User: The target is a DUF2846 domain-containing protein from Pseudomonadota.

Target sequence: MSAIPRLAFATLIQSLSLVATSAAPGPSELTGAQIKTVFVGNVISEGAHWSAYLLPDGRTKSIELGRPHQGHWKIVGKELCVSISTGVEPECWTVLRKGKAYLLRAHGQDLYEVTPEPLSSKYPFD

Starting antibody Fv: VH: QVQLVQSGAEVKKPGASVKVSCKASGYNFLARYIHWVRQAPGQGLEWMGETKVYRGRTTYNEKFKGKATMTRDTSTSTAYMELSSLRSEDTAVYYCTIRHSLKKDADYWGQGTLVTVSS VL: DIVMTQTPLSLSVTPGQPASISCRSSQSVVNFNGNDYLEWYLQKPGQSPKLLIYKVSNRASGVPDRFSGSGSGTDFTLKISRVEAEDVGVYYCFQYHGEQRTFGQGTKLEIK

In silico complex, binder last:
């Protein structure tokens, strides 16, 4: 009689393990901690219109359409919020890994594809 | 399939205004900057400005500040460019154009809108 | 504003022969990313313009490999290794340095 309930719990544990192992395919959403590891201390660039450097102390240095800006970033839950331009509210995104790149998603839409990289002399953020 | 469909040709008198529309489809409207380019008859291309659609913020070519007003309506996926105080030298074809944000190596253009200003 | 000067303004080429178009900027177009934000467009007769080359040397989607771009700083070149009849039209260089974008005056390519 007690053996049947134990088998049912064992089956549920095995099912949860299989669900965990099957969560890997396709783009995956980063946690806030993963976002911090990947993005903080690095530069992200939209490529044609803006770039932003996320300093470890919570500041940003950015340039959009040739205009420099200084502001702040923060991570709230699994969203990265970055101040890119003067006089505009920060942009907040969830982040999905796509191969070597990352998708910045807001309102269910993939807005940008970025590849975070270390600050270098090609950026005017010194 | 990405499309930018512009409103039809307009004939206006000097001093009037005109509003050109650019209806977008087949892509994520919010994820793009929309540019406006004009071409006077027999002349080259001239960049007029660009709108960051997600924020609705426009950067104008200084030549067109006070002349052009660029807006968008996210509910209809439509960008607009309005010209005020029309003069004969505003006669041109006006284009809207985008770059594909996830494939930075492709562009799409509207068919162009001829605005003719004559007395 | 950055002035973009194209030479020649008109070019007549025998089919199968190479063509070269120069674009010179009044200032360096090296942007905040350390890249030269220089593009090339083709406007075929009766058509809207279309991107050929972005970031100096990268071919846009669907552009044949007979088109190539090169240059840096203030001097840029578009080359067509073997001109074909479909290549006729007006070629424009375009700079993305800072917030003010500018086109060159255009180079009309014709087949002779």
């Amino acid at each position: 009689m007690s053996a049947i309930p134990r088998l049912a719990f064992a089956t549920l544990i095995q099912s949860l393990s299989l669900v965990a192992t099957s969560a890997a395919p396709g783009p995956s959403e980063l946690t806030g901690a993963q976002i911090k590891t990947v993005f903080v201390g690095n530069v992200i660039s939209e490529g044609a219109h803006w770039s932003a450097y996320l300093l470890p102390d919570g500041r940003t240095k950015s340039i959009e359409l040739g205009r420099p800006h200084q502001g702040h970033w923060k991570i709230v839950g699994k969203e990265l919020c970055v101040s890119i331009s003067t006089g505009v509210e920060p942009e907040c995104w969830t982040v999905l890994r796509k191969g070597k790149a990352y998708l910045l998603r807001a309102h269910g839409q993939d807005l940008y594809e970025v590849t975070p990289e270390p600050l270098s002399s090609k950026y005017p953020f010194d | 399939q990405v499309q930018l469909v512009q409103s039809g040709a307009e004939v206006k008198k000097p001093g009037a205004s005109v509003k050109v529309s650019c209806k977008a489809s087949g892509y994520n409207f919010l994820a793009r900057y929309i540019h406006w380019v004009r071409q006077a008859p027999g002349q080259g291309l001239e960049w007029m400005g660009e709108t960051k659609v997600y924020r609705g913020r426009t950067t104008y070519n200084e030549k067109f500040k006070g002349k052009a007003t660029m807006t968008r309506d996210t509910s209809t996926s439509t960008a607009y460019m309005e010209l005020s105080s029309l003069r004969s030298e505003d006669t041109a074809v006006y284009y809207c154009t985008i770059r594909h944000s996830l494939k930075k190596d492709a562009d799409y253009w509207g068919q162009g809108t001829l605005v003719t200003v004559s007395s | 504003d950055i002035v973009m000067t194209q030479t020649p303004l008109s070019l007549s080429v025998t089919p199968g022969q190479p063509a070269s178009i120069s674009c010179r900027s009044s200032q360096s177009v090296v942007n905040f990313n350390g890249n030269d934000y220089l593009e090339w467009y083709l406007q075929k007769p009766g058509q809207s313009p279309k991107l050929l080359i972005y970031k100096v040397s990268n071919r846009a989607s669907g552009v044949p490999d007979r088109f190539s771009g090169s240059g840096s700083g203030t001097d840029f070149t578009l080359k067509i290794s073997r001109v074909e009849a479909e290549d006729v039209g007006v070629y424009y260089c375009f700079q993305y340095h800072g917030e003010q974008r500018t086109f060159g005056q255009g180079t009309k390519l014709e087949i002779k």

All structures and binding outcomes here are computed, not measured.

With each chain numbered sequentially, what does VH Arg32Leu do in the first round?

Expert: Predicted binding is much stronger, and this becomes the working design. Neither side chain at this CDR-H1 position keeps a steady contact with the target, so the benefit is probably indirect. VH Leu30 gains a backbone hydrogen bond to target Gln109 as VH Asn28 loses its bond there, and VH Ser101 now bonds to the backbone of target Leu111.

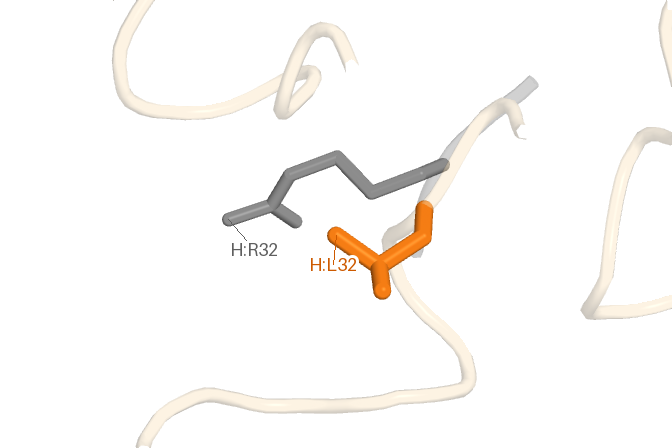
VH Arg32Leu, with the old side chain gray and the new one orange; target residues, blue in close-ups, are too distant to appear here. In every panel, a dashed line is a polar contact in that particular model; the discussion ignores those that don't recur across predictions.

User: What about VH Ser101Leu/Leu102Phe with VL Phe32Leu/Tyr37Phe?

Expert: That comes out behind in the prediction and is dropped. The binder shifts, and both edited CDR-H3 residues let go of the target's Asp110–Glu113 strand. In CDR-L1, VL residue 32 trades target His49, Trp50, Ser51 and Ile63 for Pro124, while VL Phe37 lacks the hydroxyl that bonded to the target's Gly47 backbone. No single edit can be blamed.

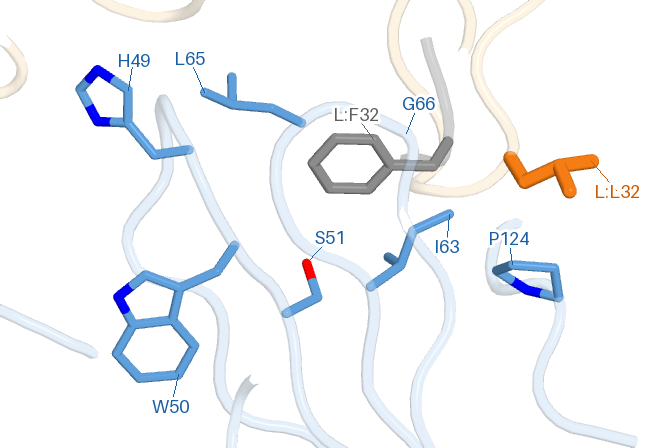
VL Phe32Leu with target His49, Trp50, Ser51, Ile63 and Pro124.

User: How does VH Phe29Trp/Leu30His/Tyr33Ala/Arg57Asn fare?

Expert: It is far inferior by the score, so the working design stands. Beforehand, VH Leu30 rests against target His107 and Gln109, VH Tyr33 meets target His49, and VH Arg57 forms a salt bridge with target Glu64. Disturbing these together may be too much, but the variant cannot be placed reliably, so its contacts are unknown.

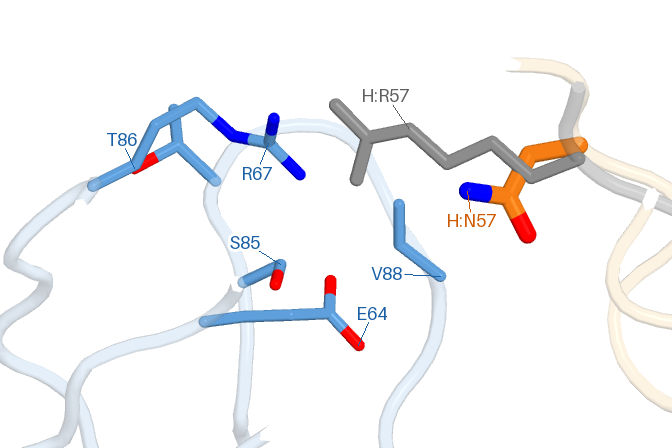
VH Arg57Asn, overlaid on the earlier pose, with target Glu64, Arg67 and Val88.

User: And VH Tyr33Phe alone?

Expert: Predicted binding is about the same, and tyrosine stays. The ring still lies against target His49 and adds Glu46 and Tyr112, while VH Tyr54 loses contact with target His107. The hydroxyl appears dispensable here.

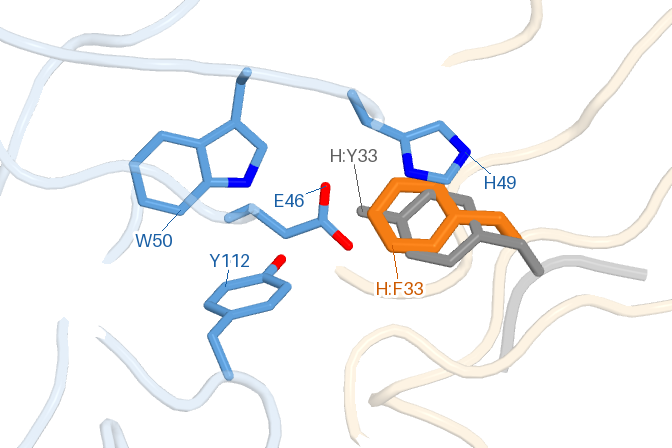
VH Tyr33Phe with target Glu46, His49, Trp50 and Tyr112.

User: What happens with VH Leu30Val/Tyr33Phe/Glu50Asn and VL Glu99Gln?

Expert: This is expected to be a much weaker binder and is set aside. In the working design, VH Glu50 hydrogen-bonds to target His49, and VL Glu99 pairs with target Arg67. The variant has no trustworthy pose for comparison. Since VH Tyr33Phe is tolerated alone, the cost probably lies in the other edits or the combination.

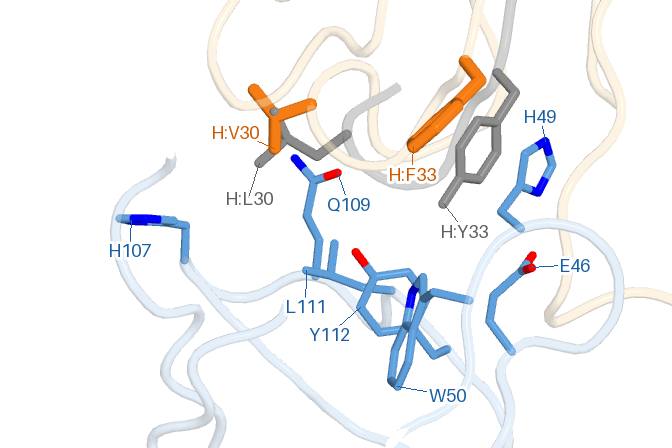
VH Leu30Val/Tyr33Phe, overlaid on the earlier pose, with target His49, His107 and Gln109.

User: What does VH Lys52Arg do?

Expert: It falls far behind in the prediction, so lysine remains. Either residue at this CDR-H2 position forms salt bridges with target Glu64 and Glu91 and a hydrogen bond with Tyr112, so the local contacts don't explain the drop. The bulkier arginine may act indirectly, since VH Lys104 loses its salt bridge to target Glu46 and VL Asn33 leaves target Tyr123.

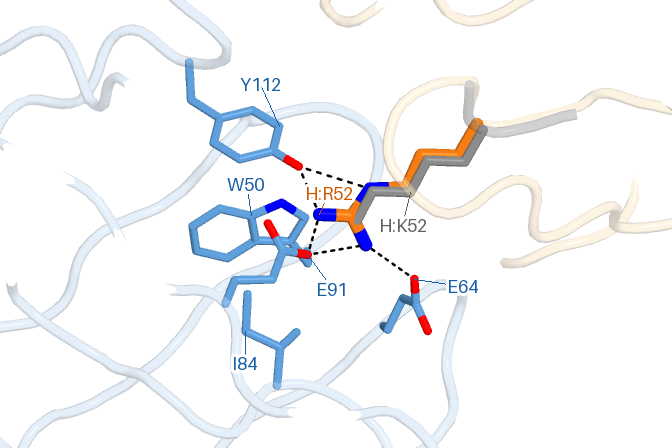
VH Lys52Arg with target Glu64, Glu91 and Tyr112.

User: How about VL Asn33Leu?

Expert: Predicted binding is much weaker, and the edit is discarded. This CDR-L1 asparagine hydrogen-bonds to target Ser45, Ser51 and the Gly47 backbone. Leucine keeps the contact with target Tyr123, but its side chain cannot make those bonds, which suggests the site needs a polar partner.

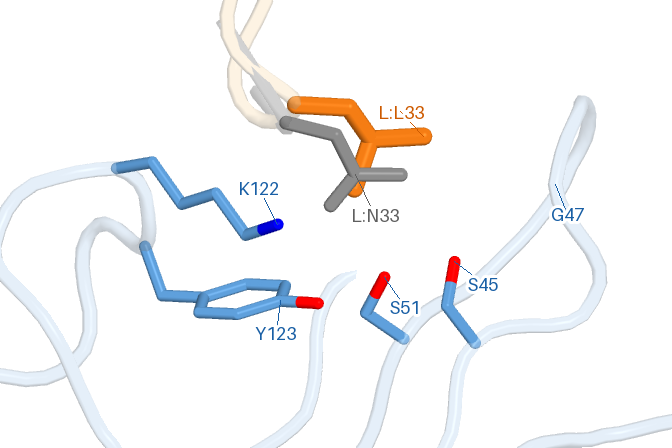
VL Asn33Leu with target Ser45, Gly47, Ser51 and Tyr123.

User: Does VL His97Phe change anything?

Expert: It is roughly level by the score and is not adopted. This CDR-L3 residue goes from no stable contact to grazing target Gly66, and the binder shifts. VH Tyr33 gains a hydrogen bond to target Glu64, perhaps offsetting those lost by VH Leu30, Glu50 and Ser101.

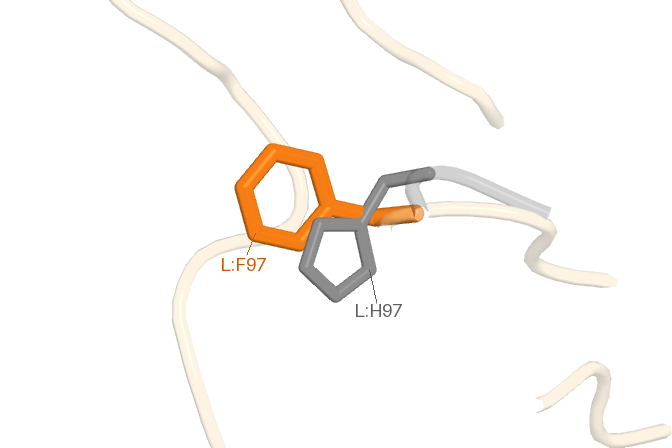
VL His97Phe, with the old binder overlaid on the new pose and no target residue near enough to draw.

User: What comes of VH Leu102Ile?

Expert: It comes out ahead in the prediction and joins the working design. Both isomers lie along target Asp110, Leu111, Tyr112 and Glu113, so branching closer to the backbone may simply fit this strand better. Elsewhere, VH Arg55 gains a hydrogen bond to the target's Glu89 backbone, while VL Tyr37 loses its bond to target Gly47.

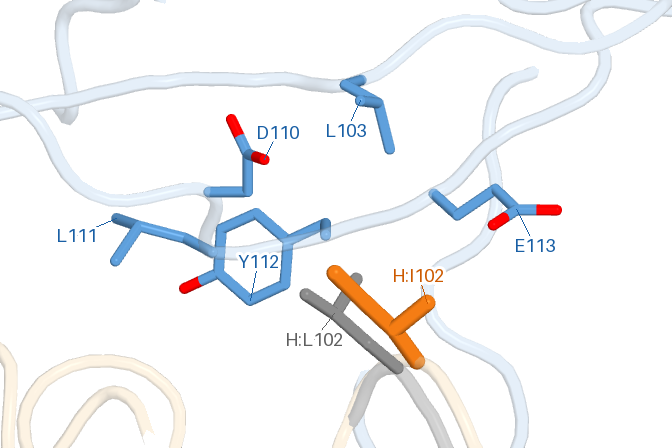
VH Leu102Ile with target Leu103 and Asp110 through Glu113.

User: And VH Tyr54Lys?

Expert: The variant is far inferior by the score, so tyrosine is retained. Its CDR-H2 ring covers target Glu91, Ala106, His107 and Leu111. Lysine makes a salt bridge with Glu91 but gives up the rest, and VH Leu30 detaches from target His107 and Gln109. Broad packing seems worth more here than a charge pair.

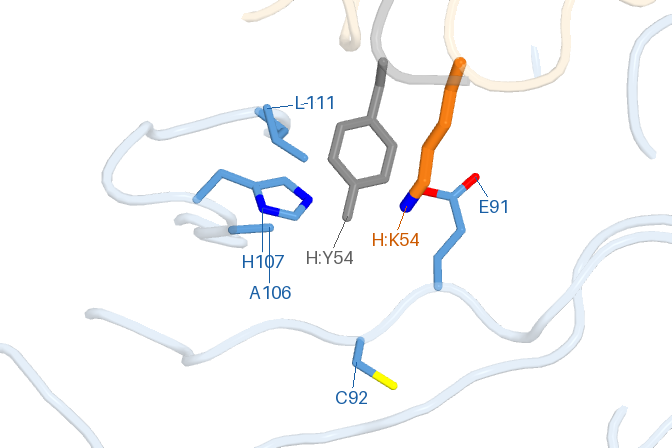
VH Tyr54Lys with target Glu91, Ala106, His107 and Leu111.

User: How does the round with VL Gly98Glu go?

Expert: Predicted binding is essentially unchanged, and glycine stays. Where glycine skims target Leu65, glutamate rests against target Gly66. VL Phe32 loses its own contact with that residue, so the changes may cancel.

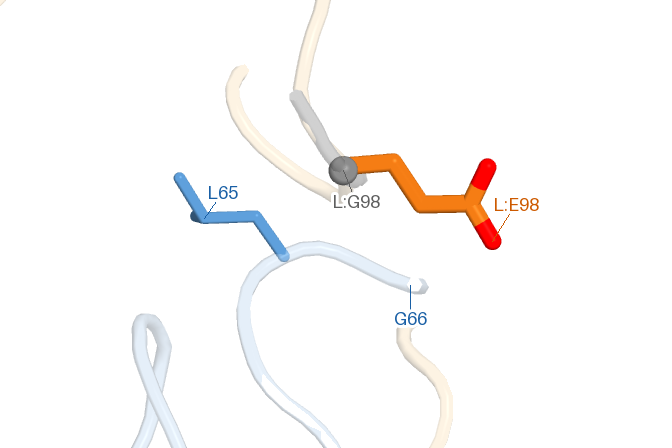
VL Gly98Glu with target Leu65 and Gly66.

User: What about VH Ala106Ser?

Expert: It comes out about even in the prediction and is not kept. Neither residue at this CDR-H3 position steadily engages the target. VH Ser101 and Ile102 lose contacts around target Leu111, with no evident penalty.

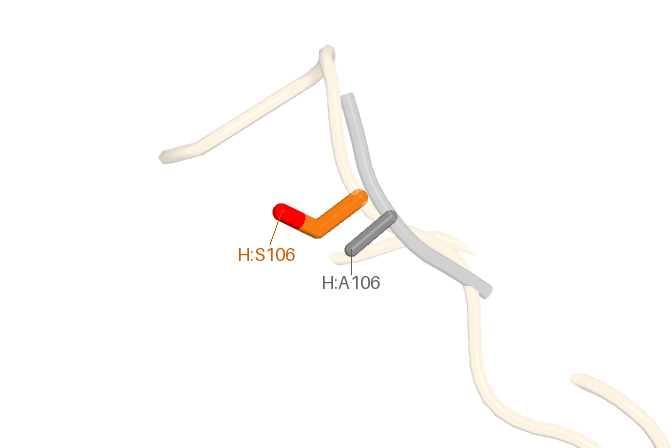
VH Ala106Ser, with no target residue close enough to show.

User: What follows from VH Val53Ala/Asp107Asn with VL Tyr96Gln/Glu99Ala?

Expert: This is expected to be a stronger binder, and all four edits enter the working design. Neither VH position has a steady target contact before or after. VL Gln96 only brushes target Ala48, giving up tyrosine's packing and hydrogen bond with target His49. VL Ala99 loses the salt bridge to target Arg67 but bonds backbone to backbone with target Leu65. VH Lys52 also loses its salt bridge to target Glu64 and settles against Tyr112. These contacts don't clearly explain the gain, and no edit can be credited alone.

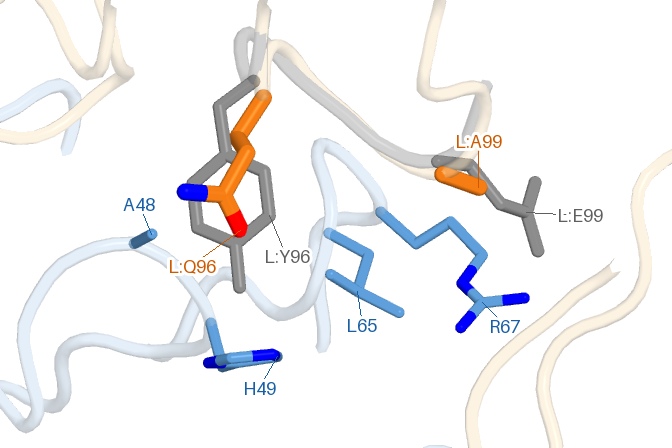
VL Tyr96Gln/Glu99Ala with target Ala48, His49, Leu65 and Arg67.

User: How does VH Leu30Met compare?

Expert: By the score it is about equal, so leucine remains. Methionine keeps the packing against target Gln109 but loses the backbone hydrogen bond there and the contact with Leu111. New contacts from VH Ser101 to target Glu46 and Tyr112 may compensate.

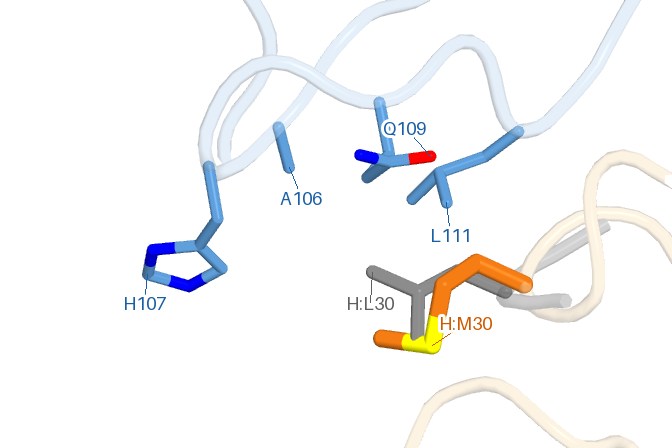
VH Leu30Met with target Ala106, His107, Gln109 and Leu111.

User: And VH Ile102Leu with VL Asn31Gly/Gln96Phe/Gly98Val?

Expert: Predicted binding is far weaker, and none is carried forward. VL Gly31 loses asparagine's hydrogen bond to the target's Ala48 backbone, while VL Phe96 and Val98 add bulk with only glancing contact. VH Leu102 touches the same strand as before but undoes an earlier gain. Each edit's share of the loss is unresolved.

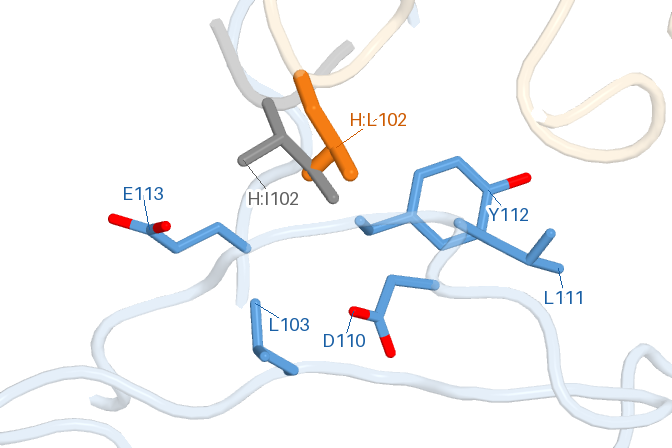
VH Ile102Leu with target Leu103 and Asp110 through Glu113.

User: What about VH Ala31Val/Tyr33Asp/Arg55Lys with VL Arg101Thr?

Expert: It lands far behind in the prediction, leaving the working design unchanged. VH Asp33 replaces ring packing with a negative charge near target Glu46, a likely repulsion. VH Lys55 lacks arginine's hydrogen bonds to the backbone of target Glu89 and Pro90. VH Val31 reaches target Gln109, but VH Phe29 and Leu30 lose their bonds there, and VL Thr101 drops arginine's faint contacts. Any of these could contribute.

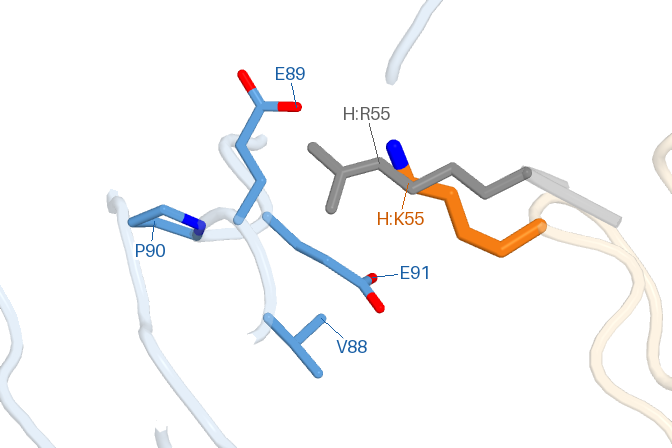
VH Arg55Lys with target Val88, Glu89, Pro90 and Glu91.

User: Which design is best overall, and what does this target want?

Expert: The best carries VH Arg32Leu/Val53Ala/Leu102Ile/Asp107Asn and VL Tyr96Gln/Glu99Ala. Its predicted binding is much stronger than the starting design's, and its interface is modelled with confidence.

Final sequence: VH: QVQLVQSGAEVKKPGASVKVSCKASGYNFLALYIHWVRQAPGQGLEWMGETKAYRGRTTYNEKFKGKATMTRDTSTSTAYMELSSLRSEDTAVYYCTIRHSIKKDANYWGQGTLVTVSS VL: DIVMTQTPLSLSVTPGQPASISCRSSQSVVNFNGNDYLEWYLQKPGQSPKLLIYKVSNRASGVPDRFSGSGSGTDFTLKISRVEAEDVGVYYCFQQHGAQRTFGQGTKLEIK

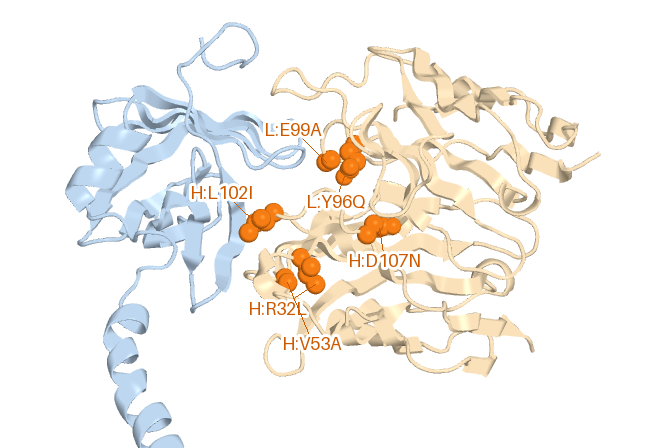
The final complex, with the target pale blue, the binder pale orange and side chains that differ from the start as orange spheres.

The predictions favor nonpolar packing along the target's Ala106–Glu113 stretch, with tyrosine at VH 54, isoleucine over leucine at VH 102, and leucine or methionine at VH 30. They also prefer leucine to arginine at VH 32, away from direct contact. Around target Ser45–Ser51, they favor an aromatic ring at VH 33 and a hydrogen-bonding asparagine at VL 33. VH Glu50, Arg55 and Arg57 and VL Asn31 supply polar contacts, and VL Phe32 and Tyr37 add packing, though these are only edited in groups.

The predictions argue against arginine at VH 52, lysine at VH 54, leucine at VL 33 and, less certainly, an acidic side chain beside target Glu46. Overall, they appear to reward close fit and hydrogen bonds to the target's backbone more than added salt bridges.